# Designing a minibinder for ADP-ribose pyrophosphatase

The target is ADP-ribose pyrophosphatase from Anaerotruncus.

Target sequence: MAHYEKTIDSKVIYEGKILTLRRDTVELENGNHAAREVIDHPGGVAVLAIDEHEHILFVSQFRYPFGGVMLELPAGKLERGENPQECGVRELSEECGCKADCFVPLAKMYPTCAYDTEIIHIFLATGLHQSRQHLDEDEFLTVRRIPVEKAVQMVLDGEIPDAKTQLGILKYDTLRRRGNQN

Starting binder sequence: GAEEIREVLRTARIRMRIAIPLFAQSLEQGDDPESKAEDMAEFQKMLARMKKRIEELERELAALQ

Predicted structure:
């Protein structure tokens, strides 16, 4: 049995450079109308890049909404119609100066499915080798390498609040434990 | 040393075993036949690179014994 809500009307409240806020009127299954506030966001990618010594590449950068520096996976925004894997490869190269021999989907994350259309595509990148770092003019970040075991502990201890970063780390850790005959 | 190579080799094998089901899951979620064919070709190239790296490590380890 499928559920649905039918869009009756859609109104853009704010159209910004990054996101668009719209307010829709929908018809519910019982015929009643309701308002739905929706943030349209093009989505993004994040890369769990792990070297041969089981160290994860992180970036530290300022996150204005929270007024502080956050430790995160290398990440970037999708352009309209852009292939997520190509975006991830590009962002890893630009932010960390790395390319990978293996680059596969790890997870798809819906950060806030109640009102946000953002989808974050998380990739696993291994077989790392050096490339040229090329940050955007207004982009400032520091690259760190952290052992997987320590990164997992940092997630458990609440030291890494970023959701896509937690998911990438924990999913990889779970998969490798199962691959090691857990 | 040999111990370091053994650890890197173990990790590389585990990562290859992880990559296959992750790719299979991703392919099942796609719905464009042309995109799926392109994705499969890219994945096969990635597997070949991973296997080649494992073979290189196996040769390096053998040379130390």
């Amino acid at each position: 049995m499928a559920h649905y809500e039918k869009t009756i009307d859609s109104k853009v409240i704010y159209e910004g450079k990054i996101l668009t806020l719209r307010r829709d009127t929908v018809e519910l299954e019982n015929g009643n109308h309701a308002a739905r506030e929706v943030i349209d966001h093009p989505g993004g990618v994040a890369v769990l890049a792990i070297d041969e010594h089981e160290h994860i590449l992180f970036v530290s950068q300022f996150r204005y909404p929270f007024g502080g520096v956050m430790l995160e996976l290398p990440a970037g925004k999708l352009e309209r119609g852009e292939n997520p894997q190509e975006c991830g490869v590009r962002e890893l190269s630009e932010e960390c100066g790395c390319k990978a021999d293996c680059f596969v989907p790890l997870a798809k994350m819906y950060p806030t499915c109640a009102y946000d259309t953002e989808i974050i595509h998380i990739f696993l990148a291994t077989g790392l080798h050096q490339s040229r770092q090329h940050l955007d003019e207004d982009e400032f970040l520091t690259v760190r390498r952290i052992p997987v075991e320590k990164a997992v502990q940092m997630v458990l201890d609440g030291e890494i609040p970023d959701a896509k970063t937690q998911l990438g780390i924990l999913k990889y850790d779970t998969l490798r434990r199962r691959g090691n005959q857990n | 040393g040999a111990e370091e190579i053994r650890e890197v080799l173990r990790t590389a094998r585990i990562r290859m075993r992880i990559a296959i089901p992750l790719f299979a899951q991703s392919l099942e979620q796609g719905d464009d036949p042309e995109s799926k064919a392109e994705d499969m070709a890219e994945f096969q190239k990635m597997l070949a690179r991973m296997k080649k790296r494992i073979e290189e490590l196996e040769r390096e380890l053998a040379a130390l014994q």

All structures and outcomes here are computed predictions, not measurements.

## Variant 1

Problem: Is the variant with Glu4 to Ser and Ile18 to Thr predicted to bind worse than the starting design?

Solution: Yes, far worse. Binder Ile18 originally rests against target Leu175 and Arg176, while binder Glu4 grazes target His53. The variant has no reliable bound model. Smaller, polar threonine may give up useful hydrophobic packing, but neither mutation is tested alone.

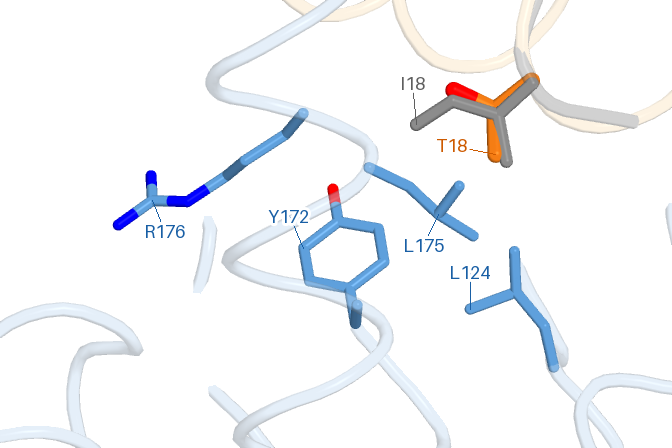
Binder Ile18 (gray) to Thr (orange), with target Leu124, Tyr172, Leu175 and Arg176 in blue. Only one of the repeated predictions is pictured each time, with dashes for its possible hydrogen bonds; the discussion ignores those that don't recur across predictions.

## Variant 2

Problem: Does Glu4 to His render the binder less effective in the prediction?

Solution: Yes, less effective, as modelled. Binder Glu4 only brushes target His53, and the variant cannot be placed with confidence, so the contacts do not explain the loss.

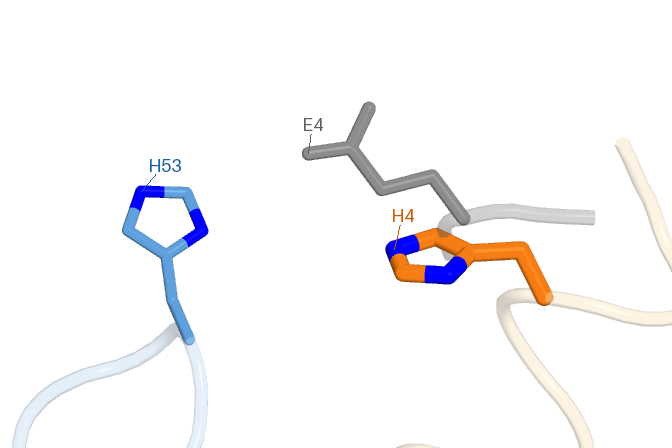
Binder Glu4 to His, with target His53.

## Variant 3

Problem: Would Ser26 to Asp with Met46 to Phe be expected to disrupt binding?

Solution: Yes, predicted binding suffers. In the current lead, binder Ser26 meets target Pro105, and binder Met46 lies along target strand residues Cys102, Phe103 and Val104. The variant's placement is uncertain. Either a charge beside proline or a rigid ring against the strand could be responsible.

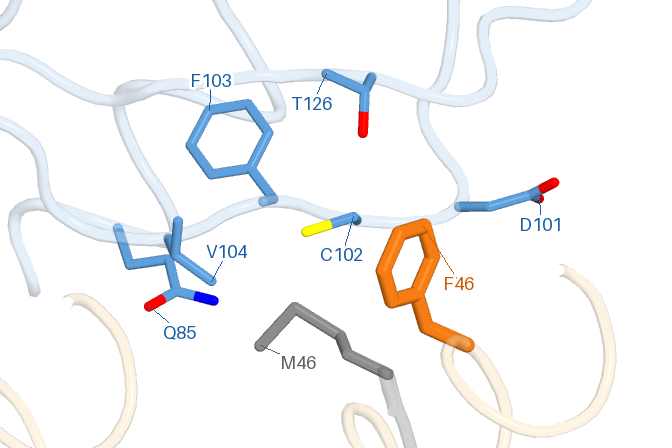
Binder Met46 to Phe, with target Cys102, Phe103 and Val104.

## Variant 4

Problem: What is your best estimate: does Arg10 to Ser with Met46 to Lys strengthen, weaken or preserve binding?

Solution: It weakens binding, by this prediction. Binder Arg10 has only marginal contact with target Asn180, whereas binder Met46 covers the target's Cys102 to Val104 stretch. No dependable complex emerges. Lysine's charge may suit that largely nonpolar patch poorly, though losing Arg10 could also matter.

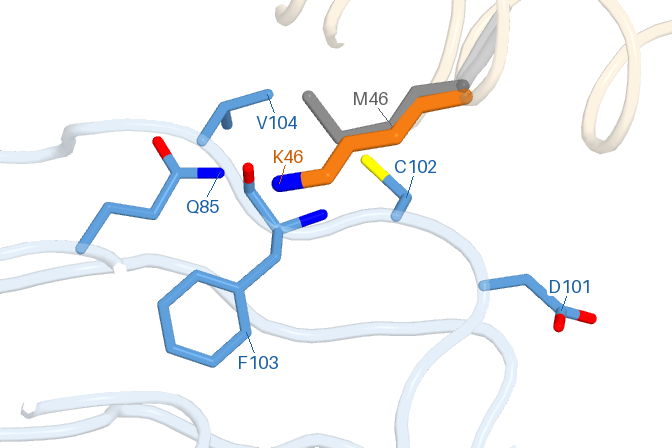
Binder Met46 to Lys, overlaid on the earlier pose, with target Cys102, Phe103 and Val104.

## Variant 5

Problem: Do Arg15 to Ile and Ile18 to Tyr make this a weaker binder in the model?

Solution: Yes, it is predicted to be much weaker. Binder Arg15 forms a salt bridge with target Glu54, hydrogen bonds to target Tyr172 and the Asp51 backbone, and lies against target Ile50 and Thr126. Isoleucine's side chain cannot make those polar bonds, and tyrosine may crowd target Leu175 and Arg176. Without a trustworthy pose, both explanations remain inferences.

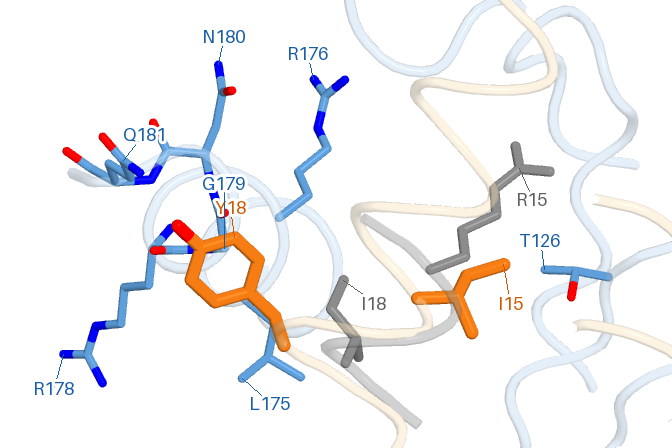
Binder Arg15 to Ile and Ile18 to Tyr, overlaid on the earlier pose, with target Thr126, Leu175 and Arg176.

## Variant 6

Problem: I need predicted binding at least as good as the current lead's. Does Arg15 to Gln clear that bar?

Solution: Yes, and the prediction far surpasses it. Binder Gln15 keeps the hydrogen bond to the target's Asp51 backbone and the contact with Thr126, while a hydrogen bond replaces the salt bridge to target Glu54. Contacts with target Ile50 and Tyr172 disappear at this position.

Other contacts shift too: binder Ile18 gains target Tyr172 and binder Thr11 gains target Glu52, while binder Ala19 and Phe43 leave target Val104. A shorter, neutral amide plausibly lets the first helix settle better while preserving polar bonding. This variant becomes the current lead.

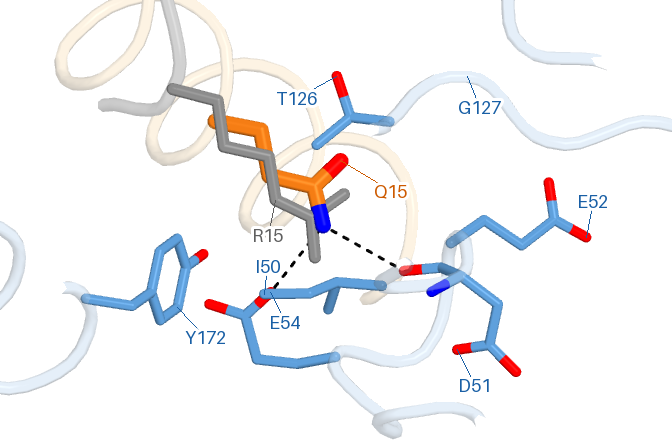
Binder Arg15 to Gln, with target Asp51, Glu54, Thr126 and Tyr172.

## Variant 7

Problem: Is the variant with Glu28 to Ala and Met46 to Gln predicted to bind worse than the current lead?

Solution: No, it is about equivalent. Binder position 28 makes no lasting target contact either way. Binder Gln46 retains packing against target Cys102 and adds a hydrogen bond to the Phe103 backbone, but binder Gln15 loses its bond to target Glu54. These changes may cancel, and the lead stays unchanged.

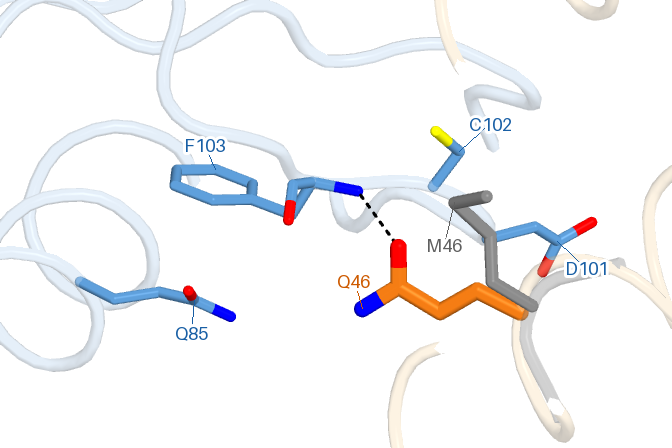
Binder Met46 to Gln, with target Cys102 and Phe103.

## Variant 8

Problem: Does Val8 to Asn render the binder less effective in the prediction?

Solution: Yes, modelled binding is less effective. Binder Val8 sits against target Glu52, whereas asparagine merely skims Glu52 and His53. The salt bridge from binder Arg53 to target Glu52 also disappears. Valine may hold that glutamate in position by supporting its nonpolar stem.

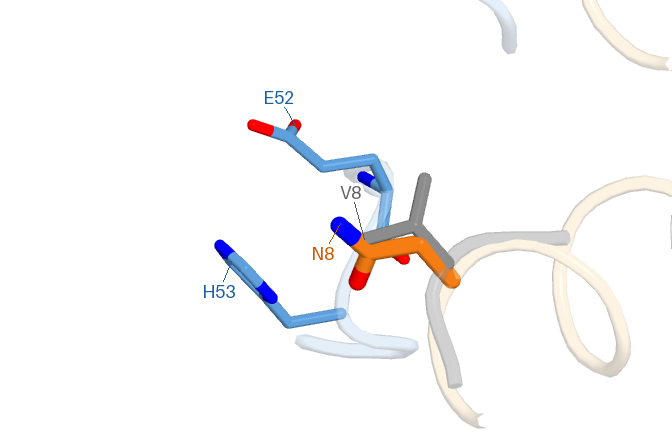
Binder Val8 to Asn, with target Glu52 and His53.

## Variant 9

Problem: Would Gln25 to Glu be expected to disrupt binding?

Solution: No, predicted binding looks essentially undisturbed. Neither side chain steadily engages the target, which probably explains why the added charge matters little. The mutation is not kept.

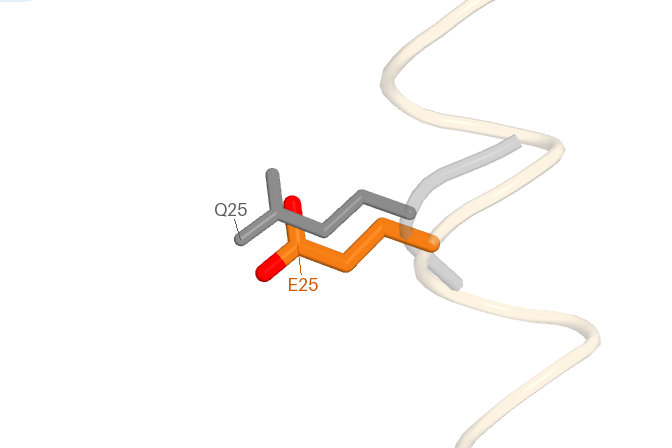
Binder Gln25 to Glu, with no target residue close enough to draw.

## Variant 10

Problem: By your best estimate, do Thr11 to Asn and Gln15 to Asn strengthen, weaken or preserve binding?

Solution: They roughly preserve it, by this computed estimate. Binder position 11 trades packing against target Glu52 for a bond to its backbone, and still touches target Glu54. Binder Asn15 loses the bond to target Asp51 but hydrogen bonds to target Glu54 and Tyr172. Meanwhile, binder Ile14 leaves target Arg176. Gains and losses appear to balance, and neither mutation is kept.

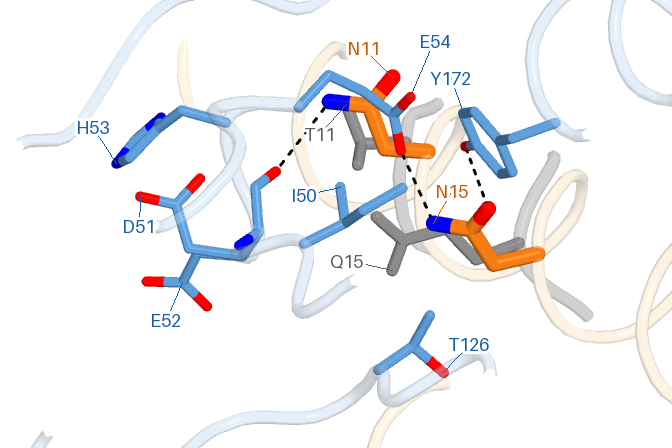
Binder Thr11 to Asn and Gln15 to Asn, with target Asp51, Glu52, Glu54 and Tyr172.

## Variant 11

Problem: Do Glu4 to Gln and Phe23 to Ala make this a weaker binder in the model?

Solution: No, predicted binding is about unchanged. Binder position 4 still just grazes target His53. Binder Phe23 leans on target Val104, which alanine scarcely reaches, suggesting that the ring is dispensable. The current lead stands.

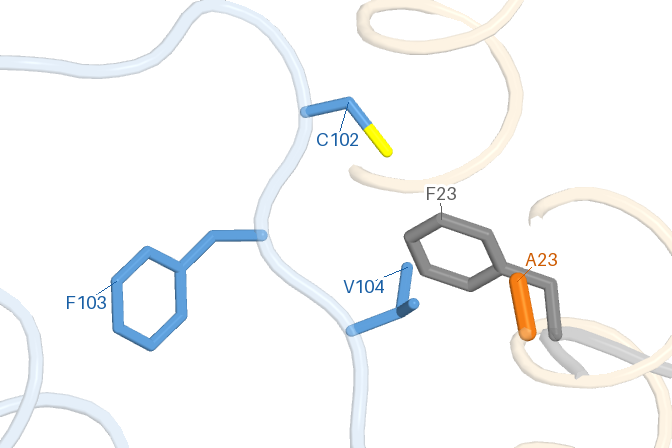
Binder Phe23 to Ala, with target Cys102, Phe103 and Val104.

## Variant 12

Problem: I need predicted binding that at least matches the current lead's. Does Arg17 to Met with Leu22 to Asp qualify?

Solution: No, the prediction falls far short. Binder Leu22 nestles among target Val104, Leu106 and Leu175, while binder Arg17 bonds to the target's Arg176 backbone and touches Gly179. The variant finds no convincing pose. Burying aspartate in a hydrophobic patch is probably costly, though methionine also lacks arginine's hydrogen bond donors.

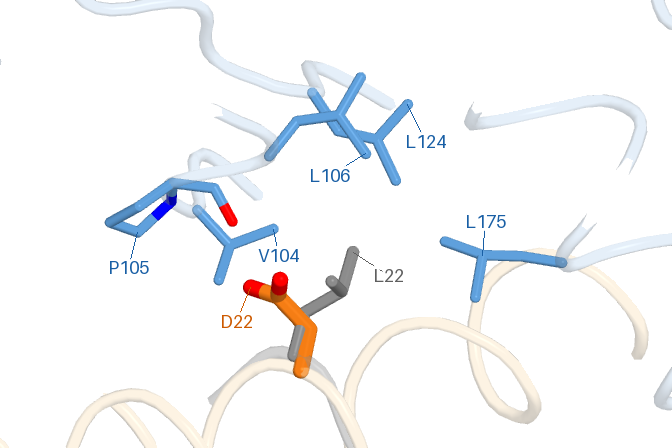
Binder Leu22 to Asp, overlaid on the earlier pose, with target Val104, Leu106 and Leu175.

## Variant 13

Problem: Is the variant with Ile18 to Met and Leu22 to Gly predicted to bind worse than the current lead?

Solution: Yes, much worse. Binder Ile18 contacts target Tyr172, Leu175 and Arg176, one helical turn from binder Leu22. The new contacts cannot be assigned reliably. Glycine removes leucine's hydrophobic side chain and may loosen the helix, while flexible methionine may fit less snugly. Their effects cannot be separated.

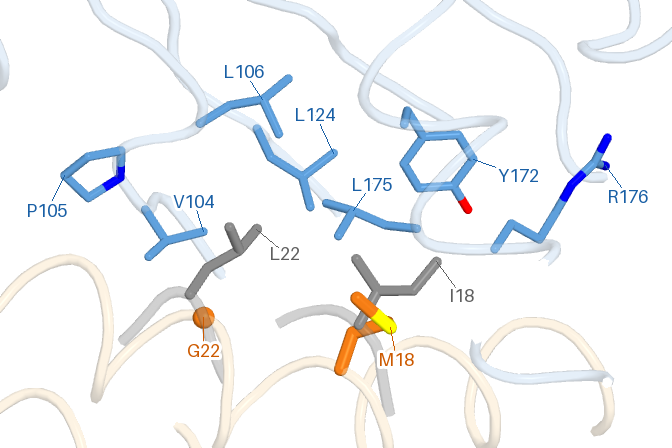
Binder Ile18 to Met and Leu22 to Gly, overlaid on the earlier pose, with target Val104, Leu106, Tyr172 and Leu175.

## Variant 14

Problem: Do Leu22 to Met and Phe23 to Gln render the binder less effective in the prediction?

Solution: Yes, less effective, as computed. Binder Met22 keeps only target Leu106, losing Val104 and Leu175, while binder Gln23 still reaches target Val104. Binder Gln15 also loses its bond to target Glu54. The reduced packing suggests that shape matters alongside hydrophobicity at position 22, although that mutation is not isolated.

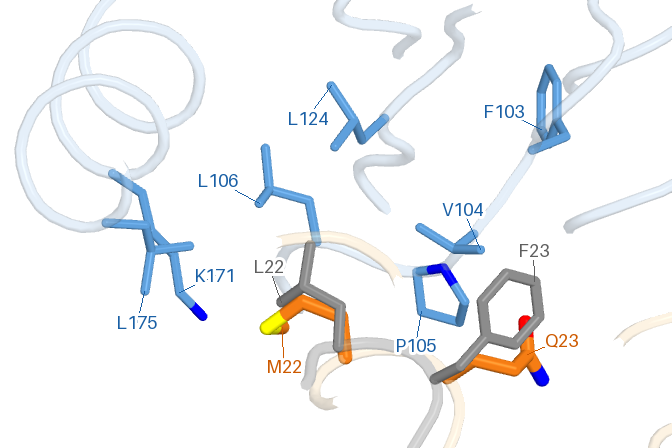
Binder Leu22 to Met and Phe23 to Gln, with target Val104, Leu106 and Leu175.

## Variant 15

Problem: Would Pro21 to Glu with Met46 to Gln be expected to disrupt binding?

Solution: No, it enhances predicted binding. Binder Pro21 has no stable target contact, but Glu21 forms a salt bridge with target Arg178. Binder Gln46 again touches target Cys102 and bonds to the Phe103 backbone. Binder Leu22 gains target Leu124, and binder Gln15 gains target Tyr172 while losing its bond to Glu54.

Since the pair containing Gln46 in variant 7 is neutral, the new salt bridge or the removal of a helix-straining proline is a plausible cause, though Glu21 is never tested alone. Both mutations are kept.

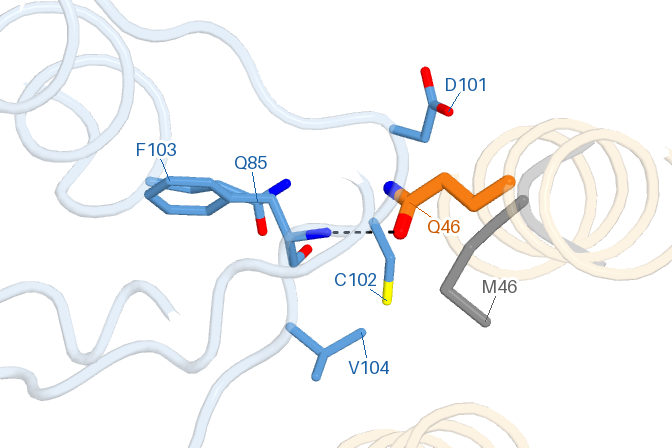
Binder Met46 to Gln, with target Cys102, Phe103 and Val104.

## What the predictions favor

The best design is variant 15, carrying Arg15 to Gln, Pro21 to Glu and Met46 to Gln. Its interface is confidently modelled, and it is predicted to bind far better than the start.

Final binder sequence: GAEEIREVLRTARIQMRIAIELFAQSLEQGDDPESKAEDMAEFQKQLARMKKRIEELERELAALQ

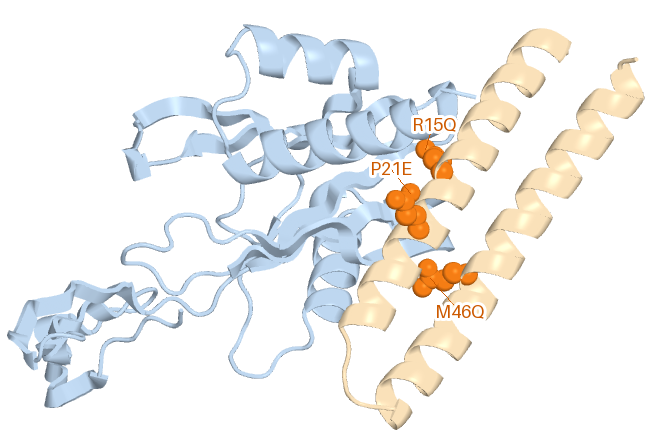
The final complex, with the target pale blue, the binder pale orange and side chains that differ from the start as orange spheres.

The predictions favor branched hydrophobic side chains on the binder's first helix: Val8 against target Glu52, Ile18 against target Tyr172, Leu175 and Arg176, and Leu22 among target Val104, Leu106, Leu124 and Leu175. At binder position 15 they prefer glutamine to arginine, despite the acidic target residues nearby, and tolerate asparagine alongside Asn11.

Around this core, they favor binder Glu21 facing target Arg178 together with binder Gln46 bonding to the target's strand backbone. Binder Arg49 and Arg53 pair with target Asp101 and Glu52, though neither arginine is varied. Binder positions 23, 25 and 28 appear more forgiving.

The predictions disfavor histidine at binder position 4 and asparagine at 8. On the less certain evidence of paired mutations, they also argue against isoleucine at 15, phenylalanine or lysine at 46, and especially replacing Ile18 or Leu22.